Biochemist: The target is the ParB/RepB/Spo0J family partition protein from Tepidanaerobacter acetatoxydans.

Target sequence: MLGISRSNLSVVNIPLEEIQPNIYQPRKDFNDESLNELTNSIKSYGVLQPIVVRRNGRGGYEIIAGERRWRACQKAGLKEIPAIIKDAKDADTAILALMENIQREDL

Starting nanobody, numbered sequentially: QVQLQESGGGLVQAGGSLRLSCVASGRIDDDNLMVWFRQAPGKERKFVAAIIADLISYAESVKGRFTISRDNAKNTVHLQMNSLKPEDTAVYYCHSLDIDTGAQYWGKGTQVTVSS

Modelled complex:
């Protein structure tokens, strides 16, 4: 056990090009100051909290939560993003992994 | 700085219902993980329910009795508590976690007391 939490076992890095935004409610509040601030933070630190995705049935993924982080990673020029894939477990496991990962990092 | 304010707690008899609300002073949206915790006297704080986007999770002890919901337009999260039992007696805390920034906020809690 290398000090890696259980949340690291449920987080995988997914290429940005394999991820699509939620087409039912793509709410882009502009590319406003908050998105630019997040982009700059990602460029500076490279520390990312995972997004939540599901498989879209065509070999790719659809964002459930974290669209602003996905867009910020694109603007920052990253090629991949850490993600939790819901399709392997129910919502309980995905939410628990997200809570453990964020709380463990610095909070 | 975001502040969270819980309301809706009180004294209720077993089998009754309460609806808790948590109002945020700032915007909450699909990138905020909203969580209800509860803490009984002398016990550790325990997870009750959480919501982020269309994902919802409940503690096993409350499944089927409690329903979490969110109204992003009003920056509010609710916890509908039905079929209340004495073991549900606790201070209920609202918690917000912004998955984009890692920022966390806690409410001050609201007391729920279920009498037999």
């Amino acid at each position: 056990m290398l000090g890696i939490s259980r949340s690291n076992l449920s987080v995988v890095n997914i290429p940005l090009e394999e991820i699509q935004p939620n087409i039912y409610q793509p709410r882009k509040d502009f590319n406003d100051e908050s998105l630019n601030e997040l982009t700059n933070s990602i460029k500076s630190y490279g520390v990312l909290q995972p997004i939540v995705v599901r498989r879209n049935g065509r070999g790719g993924y659809e964002i459930i939560a974290g669209e602003r982080r996905w867009r910020a990673c694109q603007k920052a020029g990253l090629k991949e993003i850490p993600a939790i894939i819901k399709d392997a477990k129910d919502a309980d496991t995905a939410i628990l992994a997200l809570m453990e990962n964020i709380q463990r990092e610095d909070l | 700085q975001v502040q969270l304010q819980e309301s809706g707690g009180g004294l209720v008899q077993a089998g009754g219902s309460l609806r808790l609300s948590c109002v945020a002073s700032g915007r909450i949206d699909d990138d905020n993980l909203m969580v209800w915790f509860r803490q009984a006297p002398g016990k550790e704080r325990k997870f009750v329910a959480a919501i982020i986007a269309d994902l919802i999770s409940y503690a096993e002890s409350v499944k089927g009795r409690f329903t979490i919901s969110r109204d992003n337009a009003k920056n509010t999260v609710h916890l509908q508590m039905n079929s209340l039992k004495p073991e549900d007696t606790a201070v209920y805390y609202c918690h917000s976690l912004d998955i984009d920034t890692g920022a966390q906020y806690w409410g001050k809690g609201t007391q729920v007391t279920v009498s037999s």

Structural biologist: Every structure and effect on binding here comes from computation, not experiment.

Biochemist: The binder's Leu97, in CDR3, packs against target Ile102. Is Leu97Val predicted to be better, worse or equivalent?

Structural biologist: Better, so this design becomes the parent. Valine keeps the Ile102 contact. A shorter hydrophobic side chain may fit more comfortably, though the contacts alone don't explain the gain.

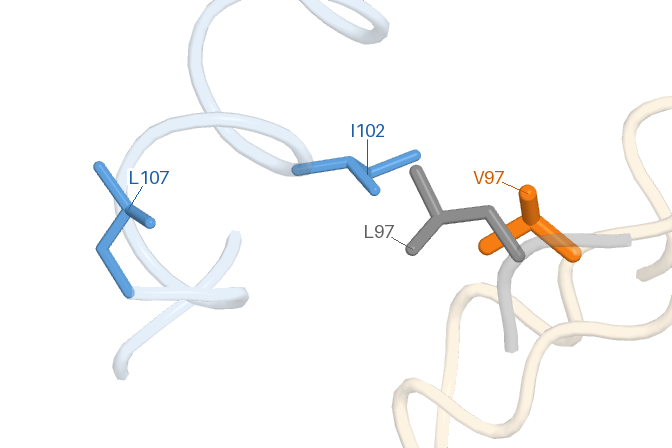
Leu97Val beside target Ile102 and Leu107, with the old side chain gray, the new one orange and target residues blue. Dashes in these pictures mark polar contacts in a single prediction; the discussion ignores those that don't recur across predictions.

Biochemist: Leu55 in CDR2 rests against target Ile64, Lys86, Ala91 and Ile95. Does Leu55Thr bind more tightly or more loosely?

Structural biologist: More loosely, by prediction, so leucine stays. The complex can't be placed with confidence, but threonine is probably too short and polar for this largely hydrophobic patch.

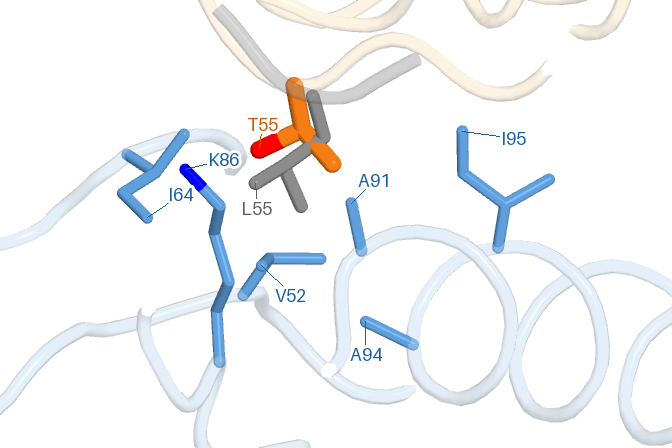
Leu55Thr with target Val52, Ile64, Lys86, Ala91, Ala94 and Ile95.

Biochemist: Thr101 in CDR3 only grazes target Arg69. What does Thr101Ile do to affinity?

Structural biologist: Predicted affinity hardly moves, and the parent stands. Isoleucine also just grazes Arg69, so its hydrophobic surface probably goes unused. Elsewhere, binder Asp31 gains a salt bridge to target Arg27 and binder Gln104 meets target Ile102, without evident benefit.

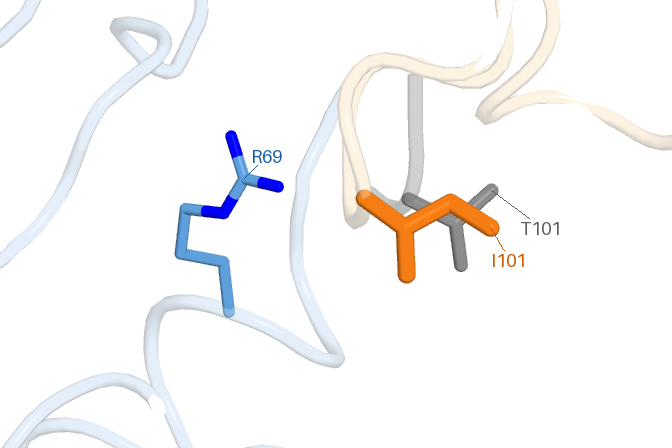
Thr101Ile near target Arg69.

Biochemist: Tyr58 in CDR2 brushes target Asp92. Is the target held less tightly after Tyr58Met?

Structural biologist: No, about equally in the prediction, so we keep the parent. Methionine has the same marginal contact, suggesting the aromatic ring adds little.

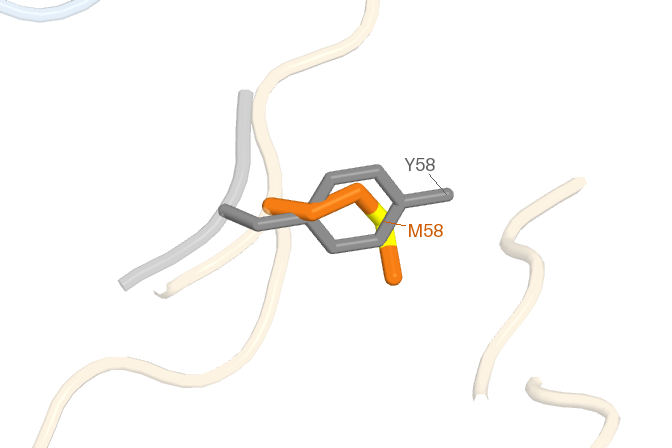
Tyr58Met, with no target residue close enough to draw.

Biochemist: Back to Leu55, against target Ile64, Lys86, Ala91 and Ile95. Would Leu55Tyr improve on the parent?

Structural biologist: No, it is a large predicted setback and is dropped. Again the binding geometry is uncertain. Tyrosine may be too bulky; together with threonine, it suggests this patch wants a medium-sized aliphatic group.

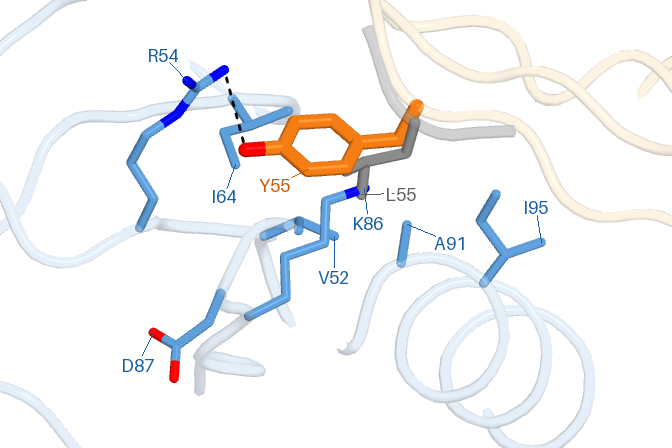
Leu55Tyr with target Val52, Arg54, Ile64, Lys86, Asp87, Ala91 and Ile95.

Biochemist: Ile99 in CDR3 packs against target Ala65 and Leu98 and makes a backbone hydrogen bond to Arg69. How does Ile99Leu rate?

Structural biologist: Far better in the prediction, making it the new parent. Leucine keeps target Leu98 and trades Ala65 for Gln49 and Ile102. Binder residues 99 and 100 lose their backbone hydrogen bonds to target Arg69, while binder Asp31 gains a salt bridge to it. Moving the branch one carbon outward probably lets the side chain settle better against the target's helix.

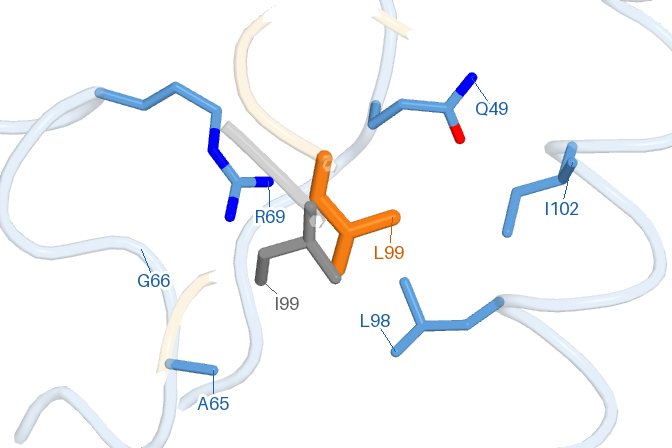
Ile99Leu with target Gln49, Ala65, Gly66, Arg69, Leu98 and Ile102.

Biochemist: Leu99 now sits against target Gln49, Leu98 and Ile102. Is Leu99Phe tighter or looser?

Structural biologist: Much looser, as modelled, so leucine remains. Phenylalanine keeps those partners and adds packing and a backbone hydrogen bond to target Arg69, but binder Asp31 loses its salt bridge there. The ring probably crowds the site, so extra contacts need not mean a better fit.

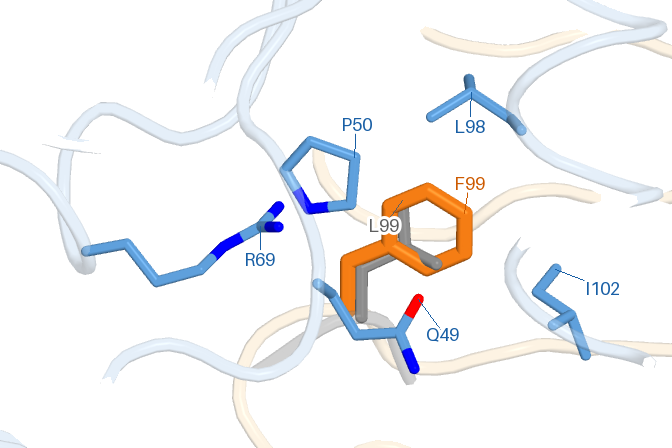
Leu99Phe with target Gln49, Pro50, Arg69, Leu98 and Ile102.

Biochemist: Leu33 in CDR1 lightly touches target Met99 and Ile102. How does Leu33Phe affect affinity?

Structural biologist: It leaves predicted affinity about level and isn't adopted. The ring packs against target Ile95, Leu98, Met99 and Ile102, so there seems to be room, but the contacts don't explain why filling it earns nothing.

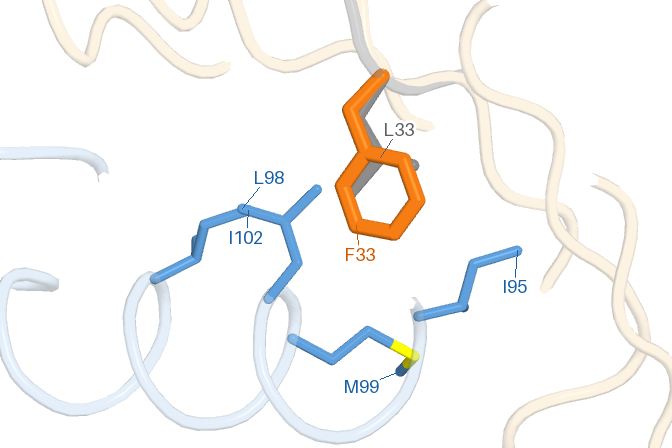
Leu33Phe with target Ile95, Leu98, Met99 and Ile102.

Biochemist: Take Tyr58 again, with its faint contact to target Asp92. Does Tyr58Ser weaken binding?

Structural biologist: No, predicted binding tightens, and this becomes the parent. Serine also just brushes Asp92, so direct contacts offer no explanation. Since methionine made little difference, a small polar residue may suit the local backbone better than either large one.

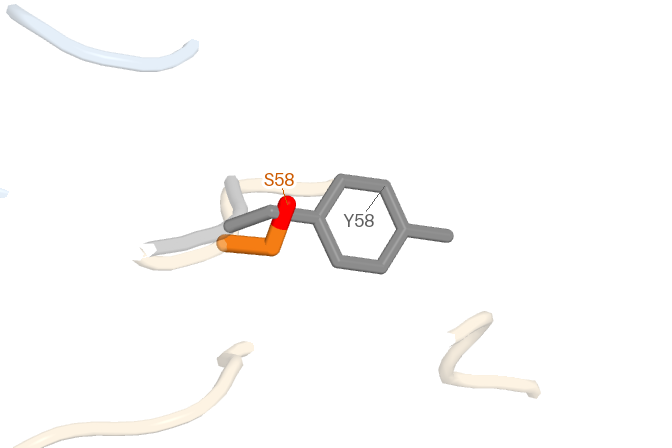
Tyr58Ser, with no target residue near enough to show.

Biochemist: Asp30 in CDR1 skims target Ala65. Would switching to Asp30Asn be an improvement?

Structural biologist: No, the prediction is a lateral move, and aspartate stays. Asparagine skims target Gln25, Ile64 and Ala65, and binder Ile52 picks up target Leu98. The charge at this peripheral position seems dispensable.

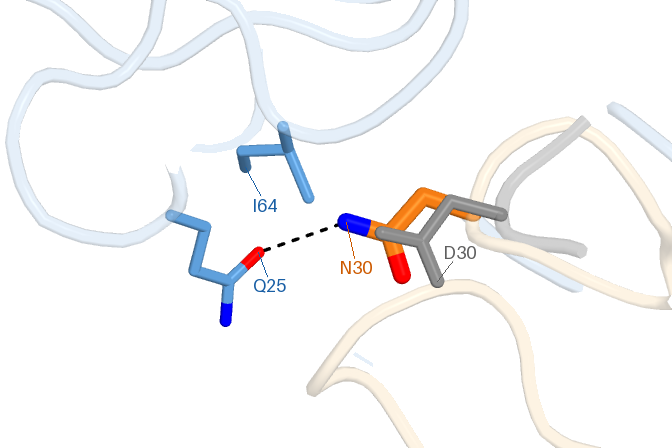
Asp30Asn near target Gln25 and Ile64.

Biochemist: In the current parent, Leu33 packs against target Leu98. Is Leu33Val better, worse or equivalent?

Structural biologist: Far worse by prediction, so it is set aside. Valine loses Leu98 and scarcely reaches target Ile102. Binder Val35 gains target Met99 and binder Leu99 gains target Arg69, while binder Leu55 loses target Ala91. With phenylalanine tolerated, position 33 apparently needs at least leucine's reach.

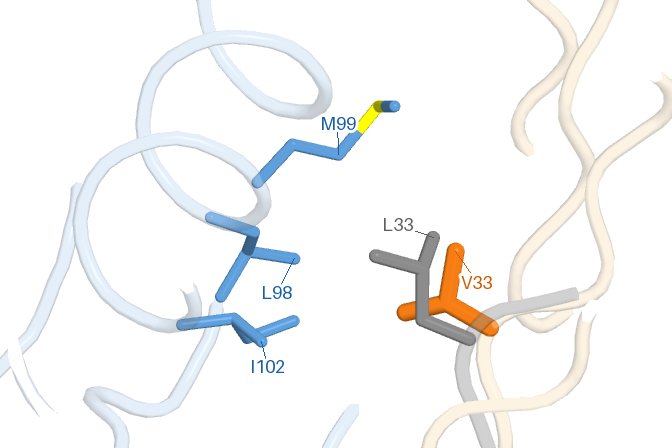
Leu33Val with target Leu98, Met99 and Ile102.

Biochemist: Asp100 in CDR3 packs against target Leu38 and forms salt bridges with Arg68 and Arg69. Does Asp100Asn tighten or loosen the grip?

Structural biologist: Neither; it is predicted to bind about as well, and the parent is retained. Asparagine gives up both salt bridges but keeps Leu38 and hydrogen-bonds to Arg69, which may compensate. Binder Leu55 loses target Ala91 here too, so that loss alone seems to cost little.

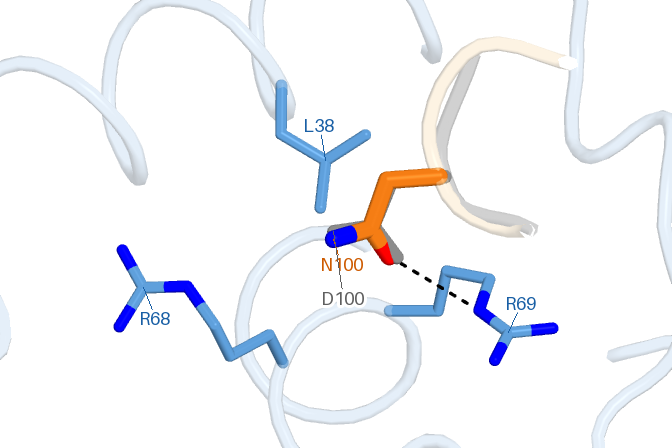
Asp100Asn with target Leu38, Arg68 and Arg69.

Biochemist: Ala50 in CDR2 sits just within reach of target Ile95 and Met99. What happens to affinity with Ala50Leu?

Structural biologist: Predicted affinity falls sharply, so alanine stays. Leucine packs against both, but the binder's Phe47, Ile52 and Leu55 lose target Met99, Ile95 and Ala91, respectively. It probably acts as a wedge, holding its neighbors off the helix.

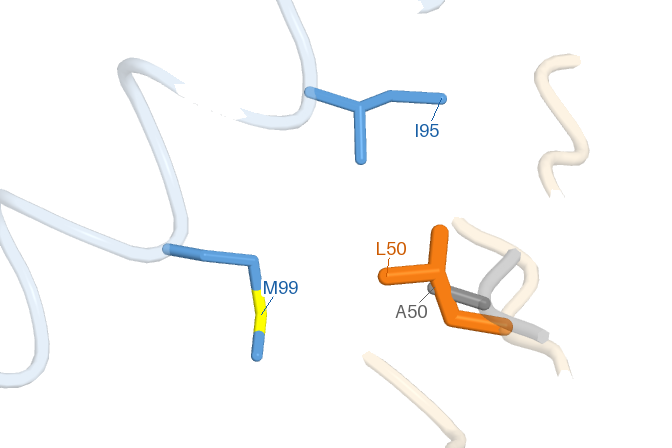
Ala50Leu with target Ile95 and Met99.

Biochemist: Ser57 in CDR2 hydrogen-bonds to target Asp92 and packs against it and Ile95. Is binding weaker after Ser57Asn?

Structural biologist: Yes, it is predicted to be weaker, and serine is kept. Asparagine bonds to the Asp92 backbone instead and packs against target Ile95 and Leu96. Binder Ile52 gains target Leu98, and binder Leu55 loses target Ala91. Serine's short hydroxyl group probably meets the aspartate with better geometry.

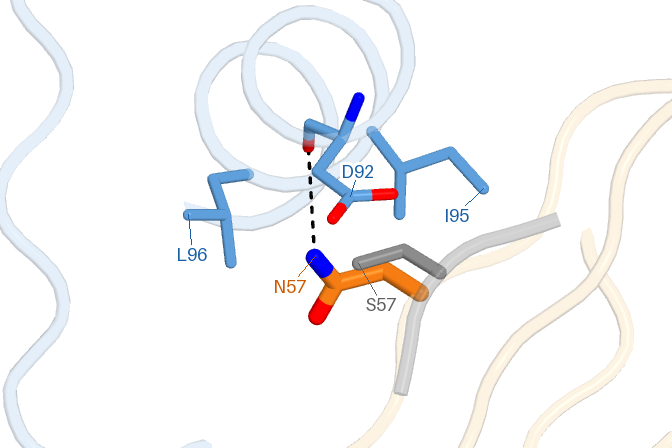
Ser57Asn with target Asp92, Ile95 and Leu96.

Biochemist: Returning to Leu99, against target Gln49, Leu98 and Ile102, would Leu99Gln be a step forward?

Structural biologist: No, it is a large step back in the prediction and is discarded. Glutamine keeps only Gln49, while binder Ile52 shifts from target Ile95 to Leu98. A polar amide is probably a poor partner for the two hydrophobic residues that leucine covers.

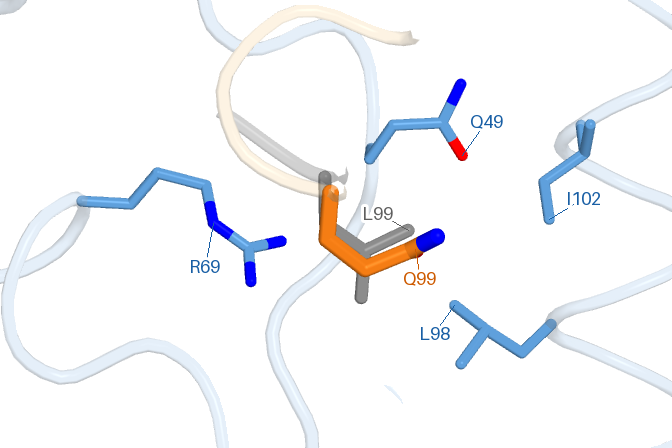
Leu99Gln with target Gln49, Arg69, Leu98 and Ile102.

Biochemist: And how does Leu99Ile compare with leucine and those same three contacts?

Structural biologist: It is predicted to be far worse, so leucine holds. Isoleucine returns to target Ala65 and Leu98, abandoning Gln49 and Ile102. Both backbone hydrogen bonds to target Arg69 reappear, and binder Asp31 and Asp100 pack against target Gly66 and Arg68, respectively, but the Asp31 salt bridge to Arg69 goes. These side chains are isomers, so shape evidently matters alongside hydrophobicity.

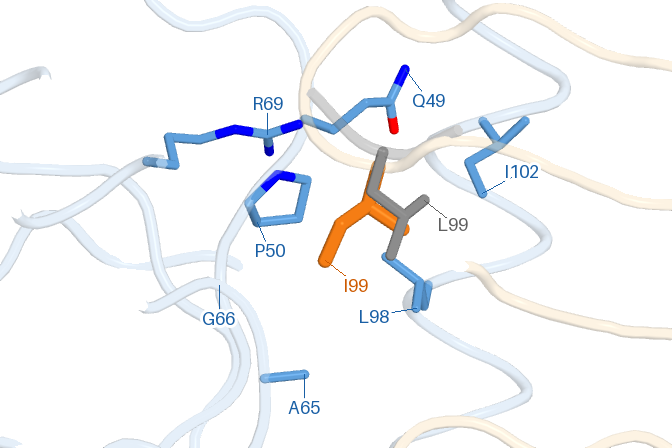
Leu99Ile with target Gln49, Pro50, Ala65, Gly66, Arg69, Leu98 and Ile102.

Biochemist: Asp100 still touches target Leu38 and pairs with Arg68 and Arg69. Is Asp100Glu tighter or looser?

Structural biologist: Neither, by prediction, and the parent stands. Glutamate keeps Leu38 and the Arg68 salt bridge but only packs against Arg69, and binder Asp31 loses its hydrogen bond to the target's Gly66 backbone. The flexible arginines may accommodate several polar partners.

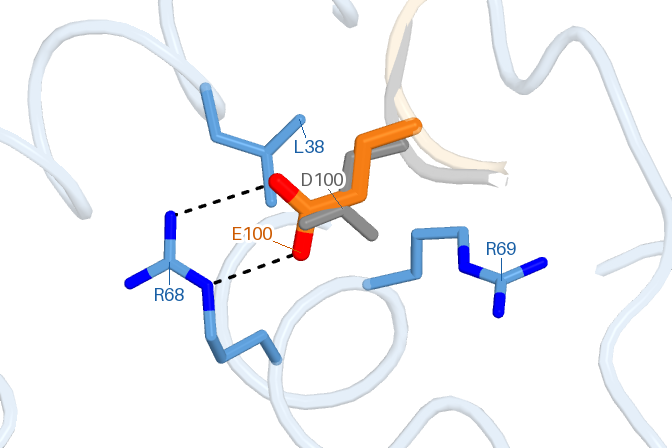
Asp100Glu with target Leu38, Arg68 and Arg69.

Biochemist: Which design comes out best overall?

Structural biologist: The one carrying Leu97Val, Ile99Leu and Tyr58Ser. Its interface is confidently modelled, and it is predicted to bind far better than the starting nanobody.

Final sequence: QVQLQESGGGLVQAGGSLRLSCVASGRIDDDNLMVWFRQAPGKERKFVAAIIADLISSAESVKGRFTISRDNAKNTVHLQMNSLKPEDTAVYYCHSVDLDTGAQYWGKGTQVTVSS

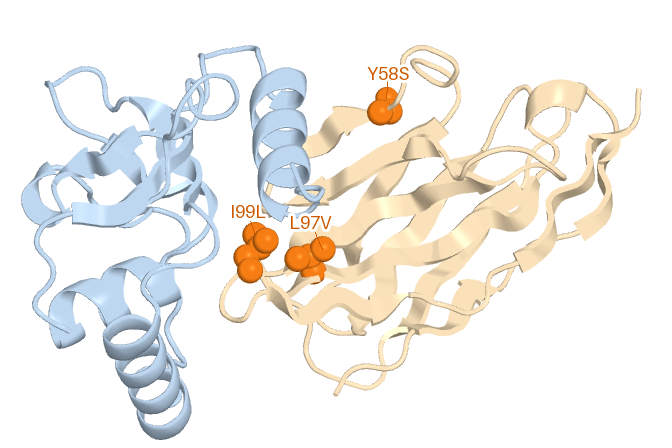
The final complex, with the target pale blue, the binder pale orange and side chains that differ from the start as orange spheres.

Biochemist: So what does this target want from a binder?

Structural biologist: The predictions favor closely fitted hydrophobic side chains along the target's Ile95, Leu98, Met99 and Ile102. On the binder, that means leucine at 99, valine at 97, leucine or phenylalanine at 33, and leucine at 55, which also reaches target Ile64, Lys86 and Ala91. Binder Phe47 and Ile52 add packing, though neither is varied here. Small residues are favored in CDR2: alanine at 50, serine at 57 to bond with target Asp92, and serine at 58.

Around that core, binder Asp29, Asp31, Asp54 and Asp100 pair with target arginines, and binder Lys63 with target Asp92. Of these only position 100 is varied, and it accepts asparagine or glutamate, while the tested changes at 30 and 101 matter little.

The predictions argue against extra bulk at 50, 55, 57 or 99, shortening at 33, polar groups at 55 or 99, and branching next to the backbone at 99.